The binder covered a surface of the RecA-dependent recombination enhancement nuclease from Oxalobacteraceae where helices and adjoining loops presented aromatic, aliphatic and charged side chains close together.

Target sequence: MKRSSTVAEKRHMQRVAEMGCIVCSHIYDHKDTPAQVHHVRVNHGWGRSSHFMTIPLCVEHHTGKTGVHSMGRDEFESLHGYSELRLLEIVQDKLGVN

Starting 77-residue minibinder: SIDEEVKILLNKLKDEAIEIALKSEYVTMAKIYQYLKEKVKKYVGEELSDDLLDYIREFAFSIYEEVKKKKRKRESQ

In silico complex, binder last:
């Protein structure tokens, strides 16, 4: 059960969702694809909330045939050329939170 | 609708893209897509329509799958 999120965490996740799918837009030149917030599992034992470790993925790239949950991390990176961690860095850069 | 001459160009590029990708250690759909997009953009001489970009994405995915299949076959020999 998650703890209550802070105002900053809620704002961040809303900004992530509003970007649209980062795979569609950054890799494939297709803007404004509706996205779900995907929490990236990384080595983050620094006590930061996982709500900041999020990227926007559309249904296809989240849970669809070419999505990270269906393919797994290695095949997803092999297909699209980007790992979840690299996509997270890109999202954070675009949002100016690094 | 996709211009027939662009479809002909993409079919010609397919063989070239497959050969390049087979020589590359790190082939991805994203790299194939970028290669095709750049070649088609140069041919058309202007920004590509959303319909054409969709066509190129599907074409790149099919090439990626063919390259992966051929690499598996070479490794099994």
């Amino acid at each position: 059960m998650k703890r209550s999120s802070t105002v900053a965490e809620k704002r961040h996740m809303q900004r992530v969702a509003e970007m649209g799918c980062i795979v569609c837009s950054h890799i494939y030149d297709h803007k404004d694809t509706p996205a779900q917030v995907h929490h990236v599992r990384v080595n983050h034992g620094w006590g930061r909330s996982s709500h900041f470790m999020t990227i926007p993925l559309c249904v296809e790239h989240h849970t669809g045939k070419t999505g990270v949950h269906s393919m797994g991390r290695d095949e997803f990176e092999s297909l699209h050329g980007y790992s979840e961690l690299r996509l997270l860095e890109i999202v954070q850069d675009k949002l100016g939170v690094n | 609708s996709i211009d027939e001459e662009v479809k002909i160009l993409l079919n010609k590029l397919k063989d070239e893209a497959i050969e390049i990708a087979l020589k590359s250690e790190y082939v991805t759909m994203a790299k194939i897509y970028q290669y095709l997009k750049e070649k088609v953009k140069k041919y058309v001489g202007e920004e590509l329509s959303d319909d054409l970009l969709d066509y190129i994405r599907e074409f790149a995915f099919s090439i990626y799958e063919e390259v992966k299949k051929k690499k598996r076959k070479r490794e099994s020999q």

Initially, the binder's second and third helices lay against target Y28, D29, T66, S78 and L79. All structures and binding outcomes here came from computation, not experiment. Each variant was built on, and compared with, the best design so far, called the template. Changes always refer to binder residues.

## Variant 1

A30N, K37I and R57K together had a strongly unfavorable predicted effect on binding. No reliable pose emerged. In the template, A30 had grazed target I27 and Y28, K37 had formed a salt bridge with target D29, and R57 had hydrogen-bonded to the target Y28 backbone. Isoleucine could not supply that salt bridge, one possible cause.

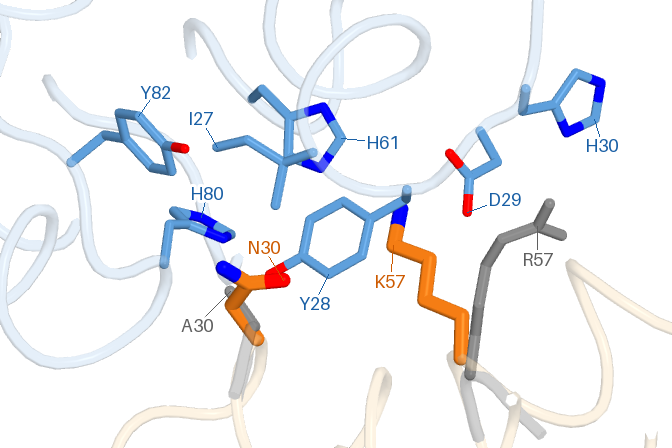
A30N and R57K near target I27, Y28 and D29, with old side chains gray, new ones orange and target residues blue. Throughout, dashed lines are the polar contacts of just the one model drawn; the text follows the consensus of the predictions, so the two can differ.

## Variant 2

The variant with A30P, Y33F, D50N and K71M was predicted to bind far more avidly and became the template. In helix 2, P30 nestled against target I27, Y28 and H80, while F33 kept contact with target Y28 but gave up the tyrosine's hydrogen bonds. In helix 3, N50 newly met target H30 and hydrogen-bonded to the K31 backbone. M71 made no lasting contact. Broader coverage plausibly explained the gain.

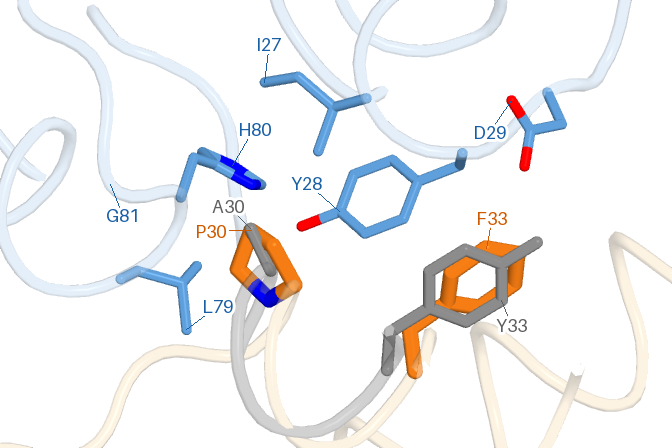
A30P and Y33F beside target I27, Y28, D29 and H80.

## Variant 3

With N11E, Y26K and D54A installed, the design was modelled as a superior binder, and all three were retained. Positions 11 and 26 made no steady contact before or after, and A54 lost a hydrogen bond to target H30. The contacts did not explain the improvement.

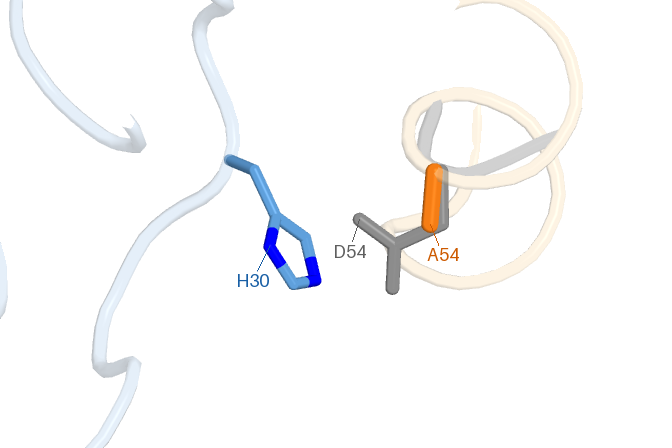
D54A beside target H30.

## Variant 4

R57S, E58L and Y64R, all in helix 3, were expected to lower affinity sharply. S57 still touched target Y28, and R64 kept target L79 while hydrogen-bonding to S78. However, L58 lost the salt bridge to target K65, and binder P30 lost contact with target Y28, losses that may have outweighed the new contacts.

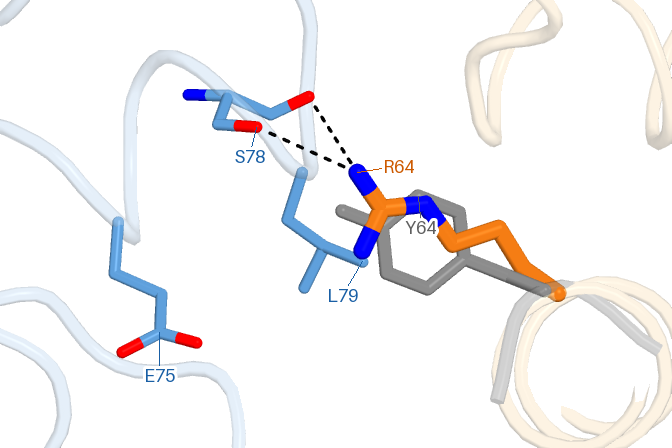
Y64R near target E75, S78 and L79.

## Variant 5

For P30D, Q34M, L53T and Y64L, the computed effect on binding was highly unfavorable. The pose was uncertain. Aspartate may have been ill suited to the largely nonpolar site that P30 had occupied, but the changes also replaced L53, which had rested on target D29 and H30, and Y64, which had covered target L79.

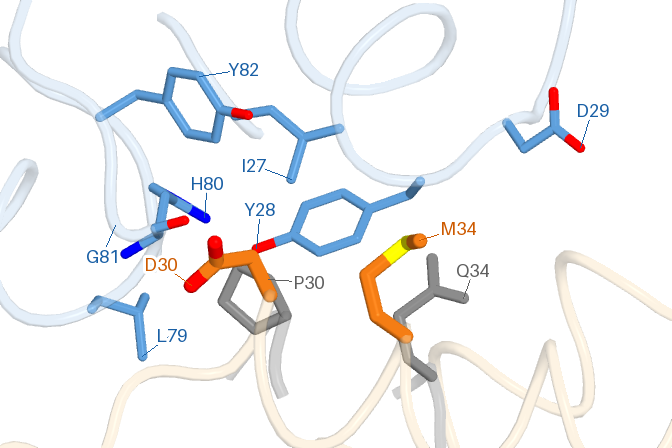
P30D and Q34M near target I27, Y28, D29 and H80.

## Variant 6

The L53Q, R57M and F61M variant was predicted to bind much less avidly. Q53 only brushed target D29 and lost H30. M57 stayed on target Y28, while M61 kept target L79 but lost K65 and T66. Thinner packing along helix 3 was a possible explanation.

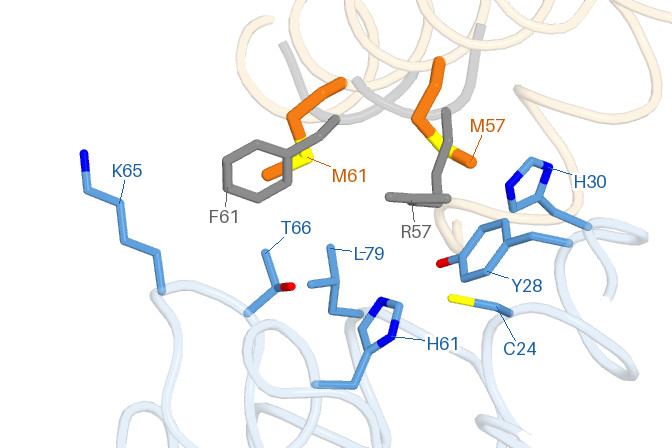
F61M and R57M near target Y28, K65, T66 and L79.

## Variant 7

Carrying F33Y, R57K, F61N and Y64R, the design was modelled as a greatly inferior binder. It could not be placed with confidence. Both aromatic rings that had contacted target L79 were replaced by polar side chains, which may have matched that leucine poorly.

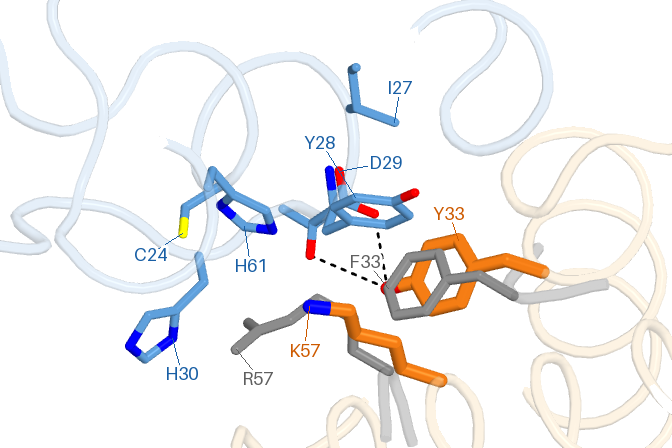
F33Y and R57K near target Y28, D29 and H30.

## Variant 8

M29E, R57L, E58Q and Y64N were expected to reduce affinity severely. No dependable pose was found. M29, at the start of helix 2, had lain against target Y28 and L79, where a charge would probably be costly. Position 58 also lost the charge that had paired with target K65.

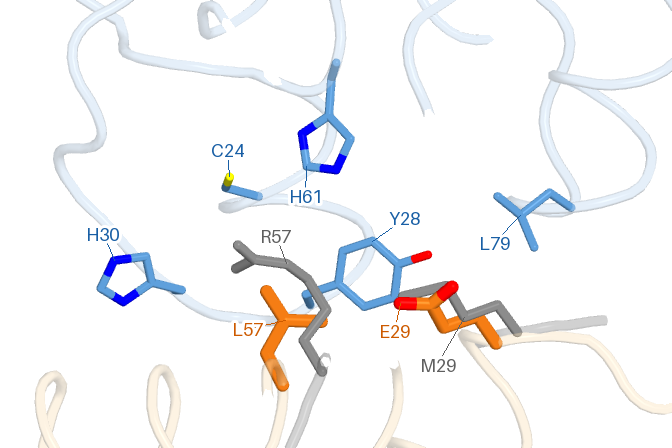
M29E and R57L near target Y28, H61 and L79.

## Variant 9

Combining Q34M, L53Q and Y64F had a markedly unfavorable predicted effect on binding. M34 made no steady contact, and F64 still covered target L79. Q53 again packed more loosely than leucine against target D29 and H30, and binder N50 exchanged its bond to the target K31 backbone for one to H30. A loosened hold on this loop may have been responsible.

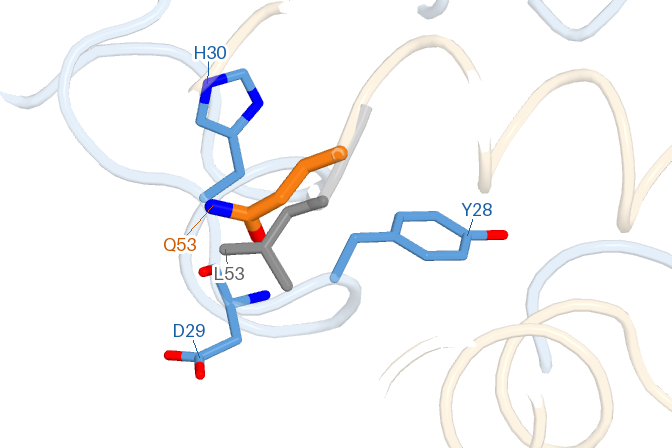
L53Q beside target Y28, D29 and H30.

## Variant 10

The variant bearing T28I, M29Y, E58Q and Y64W was predicted to bind less avidly. I28, in a binder loop, only grazed the target, and W64 remained on target L79. Y29 kept its packing but lost the backbone hydrogen bond to L79, perhaps because of its bulk. Q58 lost the bridge to target K65.

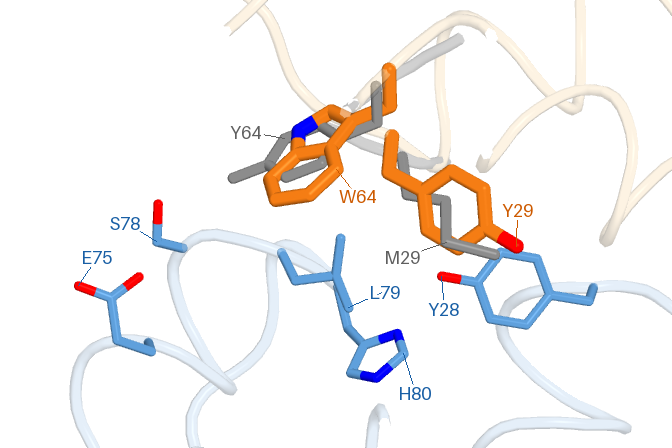
M29Y and Y64W around target Y28, S78 and L79.

## Variant 11

With F33Y, N50V and E58M in place, the design was computed to be an inferior binder. Y33 regained hydrogen bonds to target Y28 and D29. These apparently did not compensate for the losses: V50 gave up the bond to target K31, M58 the bridge to target K65, and binder L53 its contact with target D29.

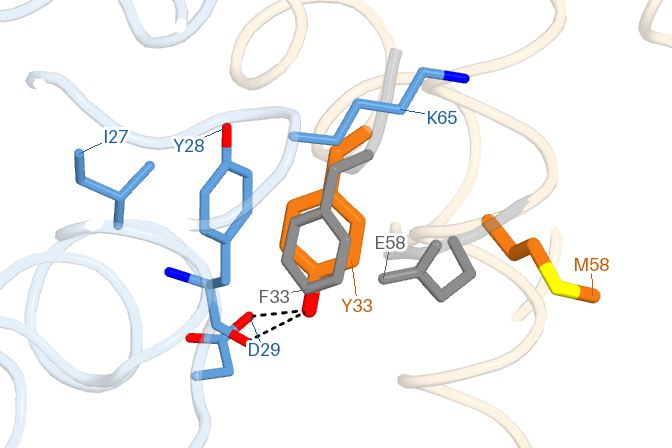
F33Y and E58M with target Y28, D29 and K65.

## Variant 12

T28S, M29W and F33L were expected to weaken affinity greatly. The pose was unresolved. M29 and F33 had both contacted target Y28, so crowding by tryptophan and removal of the phenyl ring were both plausible causes.

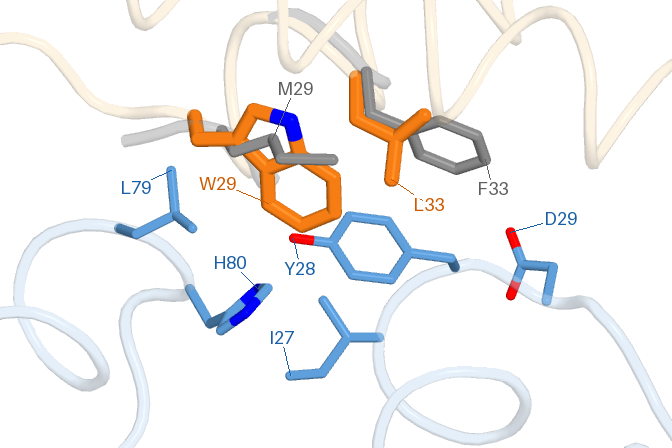
M29W and F33L, laid onto the earlier design's pose, near target Y28 and L79.

## Variant 13

The predicted effect of N50D, E58Q, F61H and Y64T on binding was strongly unfavorable. No trustworthy pose was obtained. The changes reached both ends of the helix 3 interface, reverting the residue beside target H30 and K31, neutralizing the partner of target K65, and putting more polar groups where rings had met target L79.

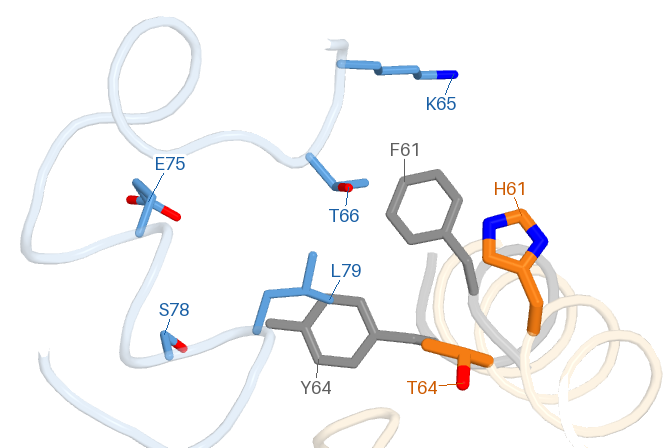
F61H and Y64T near target K65, T66 and L79.

## Variant 14

The M29A, E38S and F61V variant was predicted to bind more avidly and became the template. A29 lost target Y28 but kept its packing and backbone hydrogen bond with L79. V61 only skimmed target T66, and S38, like E38, made no steady contact. Elsewhere, binder T28 reached target G81, R57 reached target H61, and binder E65 formed a salt bridge with target K65. Smaller side chains may have allowed a closer fit.

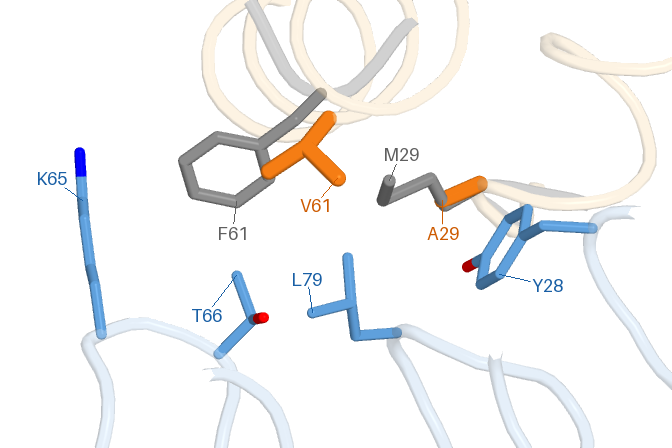
M29A and F61V near target Y28, T66 and L79.

## Variant 15

Given F33R, R57V and Y64L, the design was modelled as a far poorer binder. Its placement was uncertain. A charged side chain replaced the ring against target Y28, and leucine lacked the hydroxyl with which Y64 had probably bonded to the target S78 backbone. Either could have contributed.

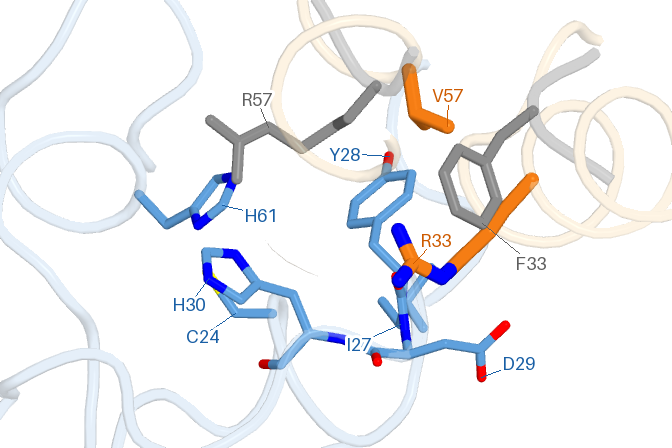
F33R and R57V, laid onto the earlier design's pose, near target Y28, D29 and H61.

## Variant 16

P30A, K42E, N50R and R57V were expected to leave affinity roughly intact, and the template was kept. A30 made lighter contact than proline, V57 kept target Y28 but lost H61, and position 42 remained without steady contact. R50 hydrogen-bonded to target T33 and the K31 and D32 backbones, possibly offsetting those losses. Neither P30 nor R57 therefore seemed indispensable.

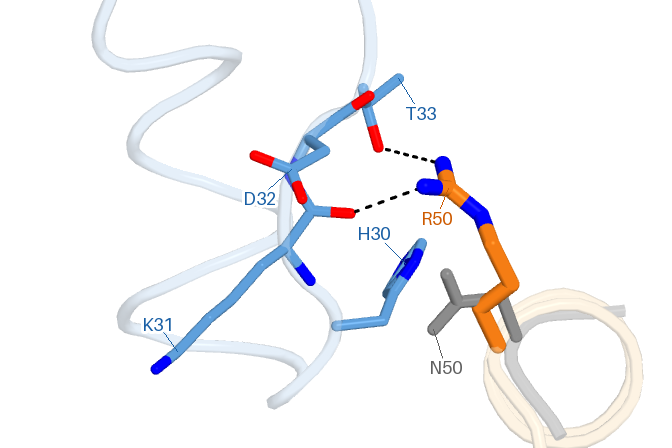
N50R beside target H30, K31, D32 and T33.

## What the predictions favored

The best design was variant 14, which accumulated the changes of variants 2, 3 and 14. It had a confidently modelled interface and was predicted to bind far better than the starting design.

Final sequence: SIDEEVKILLEKLKDEAIEIALKSEKVTAPKIFQYLKSKVKKYVGEELSNDLLAYIREFAVSIYEEVKKKMRKRESQ

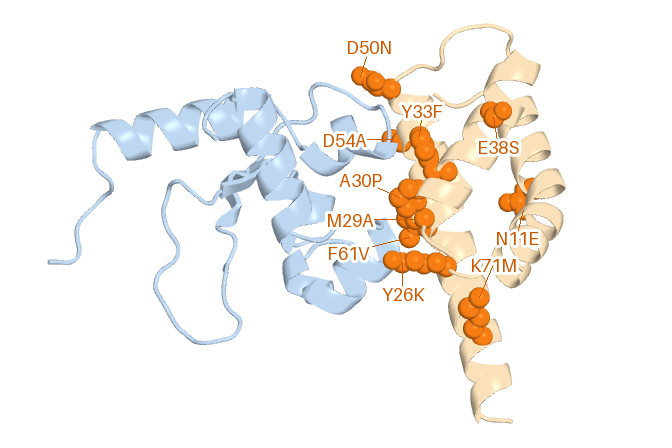
The final complex, with the target pale blue, the binder pale orange and side chains that differ from the start as orange spheres.

Because changes always came in groups, preferences at single positions remained inferences. Around target Y28 and L79, the predictions favored a compact nonpolar residue at binder position 29 that preserved the backbone hydrogen bond, proline at 30, phenylalanine at 33 and tyrosine at 64. Valine sufficed at 61, and position 57 could meet Y28 with arginine or valine.

Along the target loop from D29 to K31, they favored leucine at binder position 53 and a hydrogen-bond donor at 50, either asparagine or arginine. Complementary charges completed the interface, with binder K37 opposite target D29 and a helix 3 glutamate, first E58 and later E65, opposite target K65.

The predictions argued against charged or aromatic residues at 29, aspartate at 30, more polar side chains at 53 or 61, and replacement of F33, E58 or Y64, since every variant containing such a change was computed to bind less well than its template.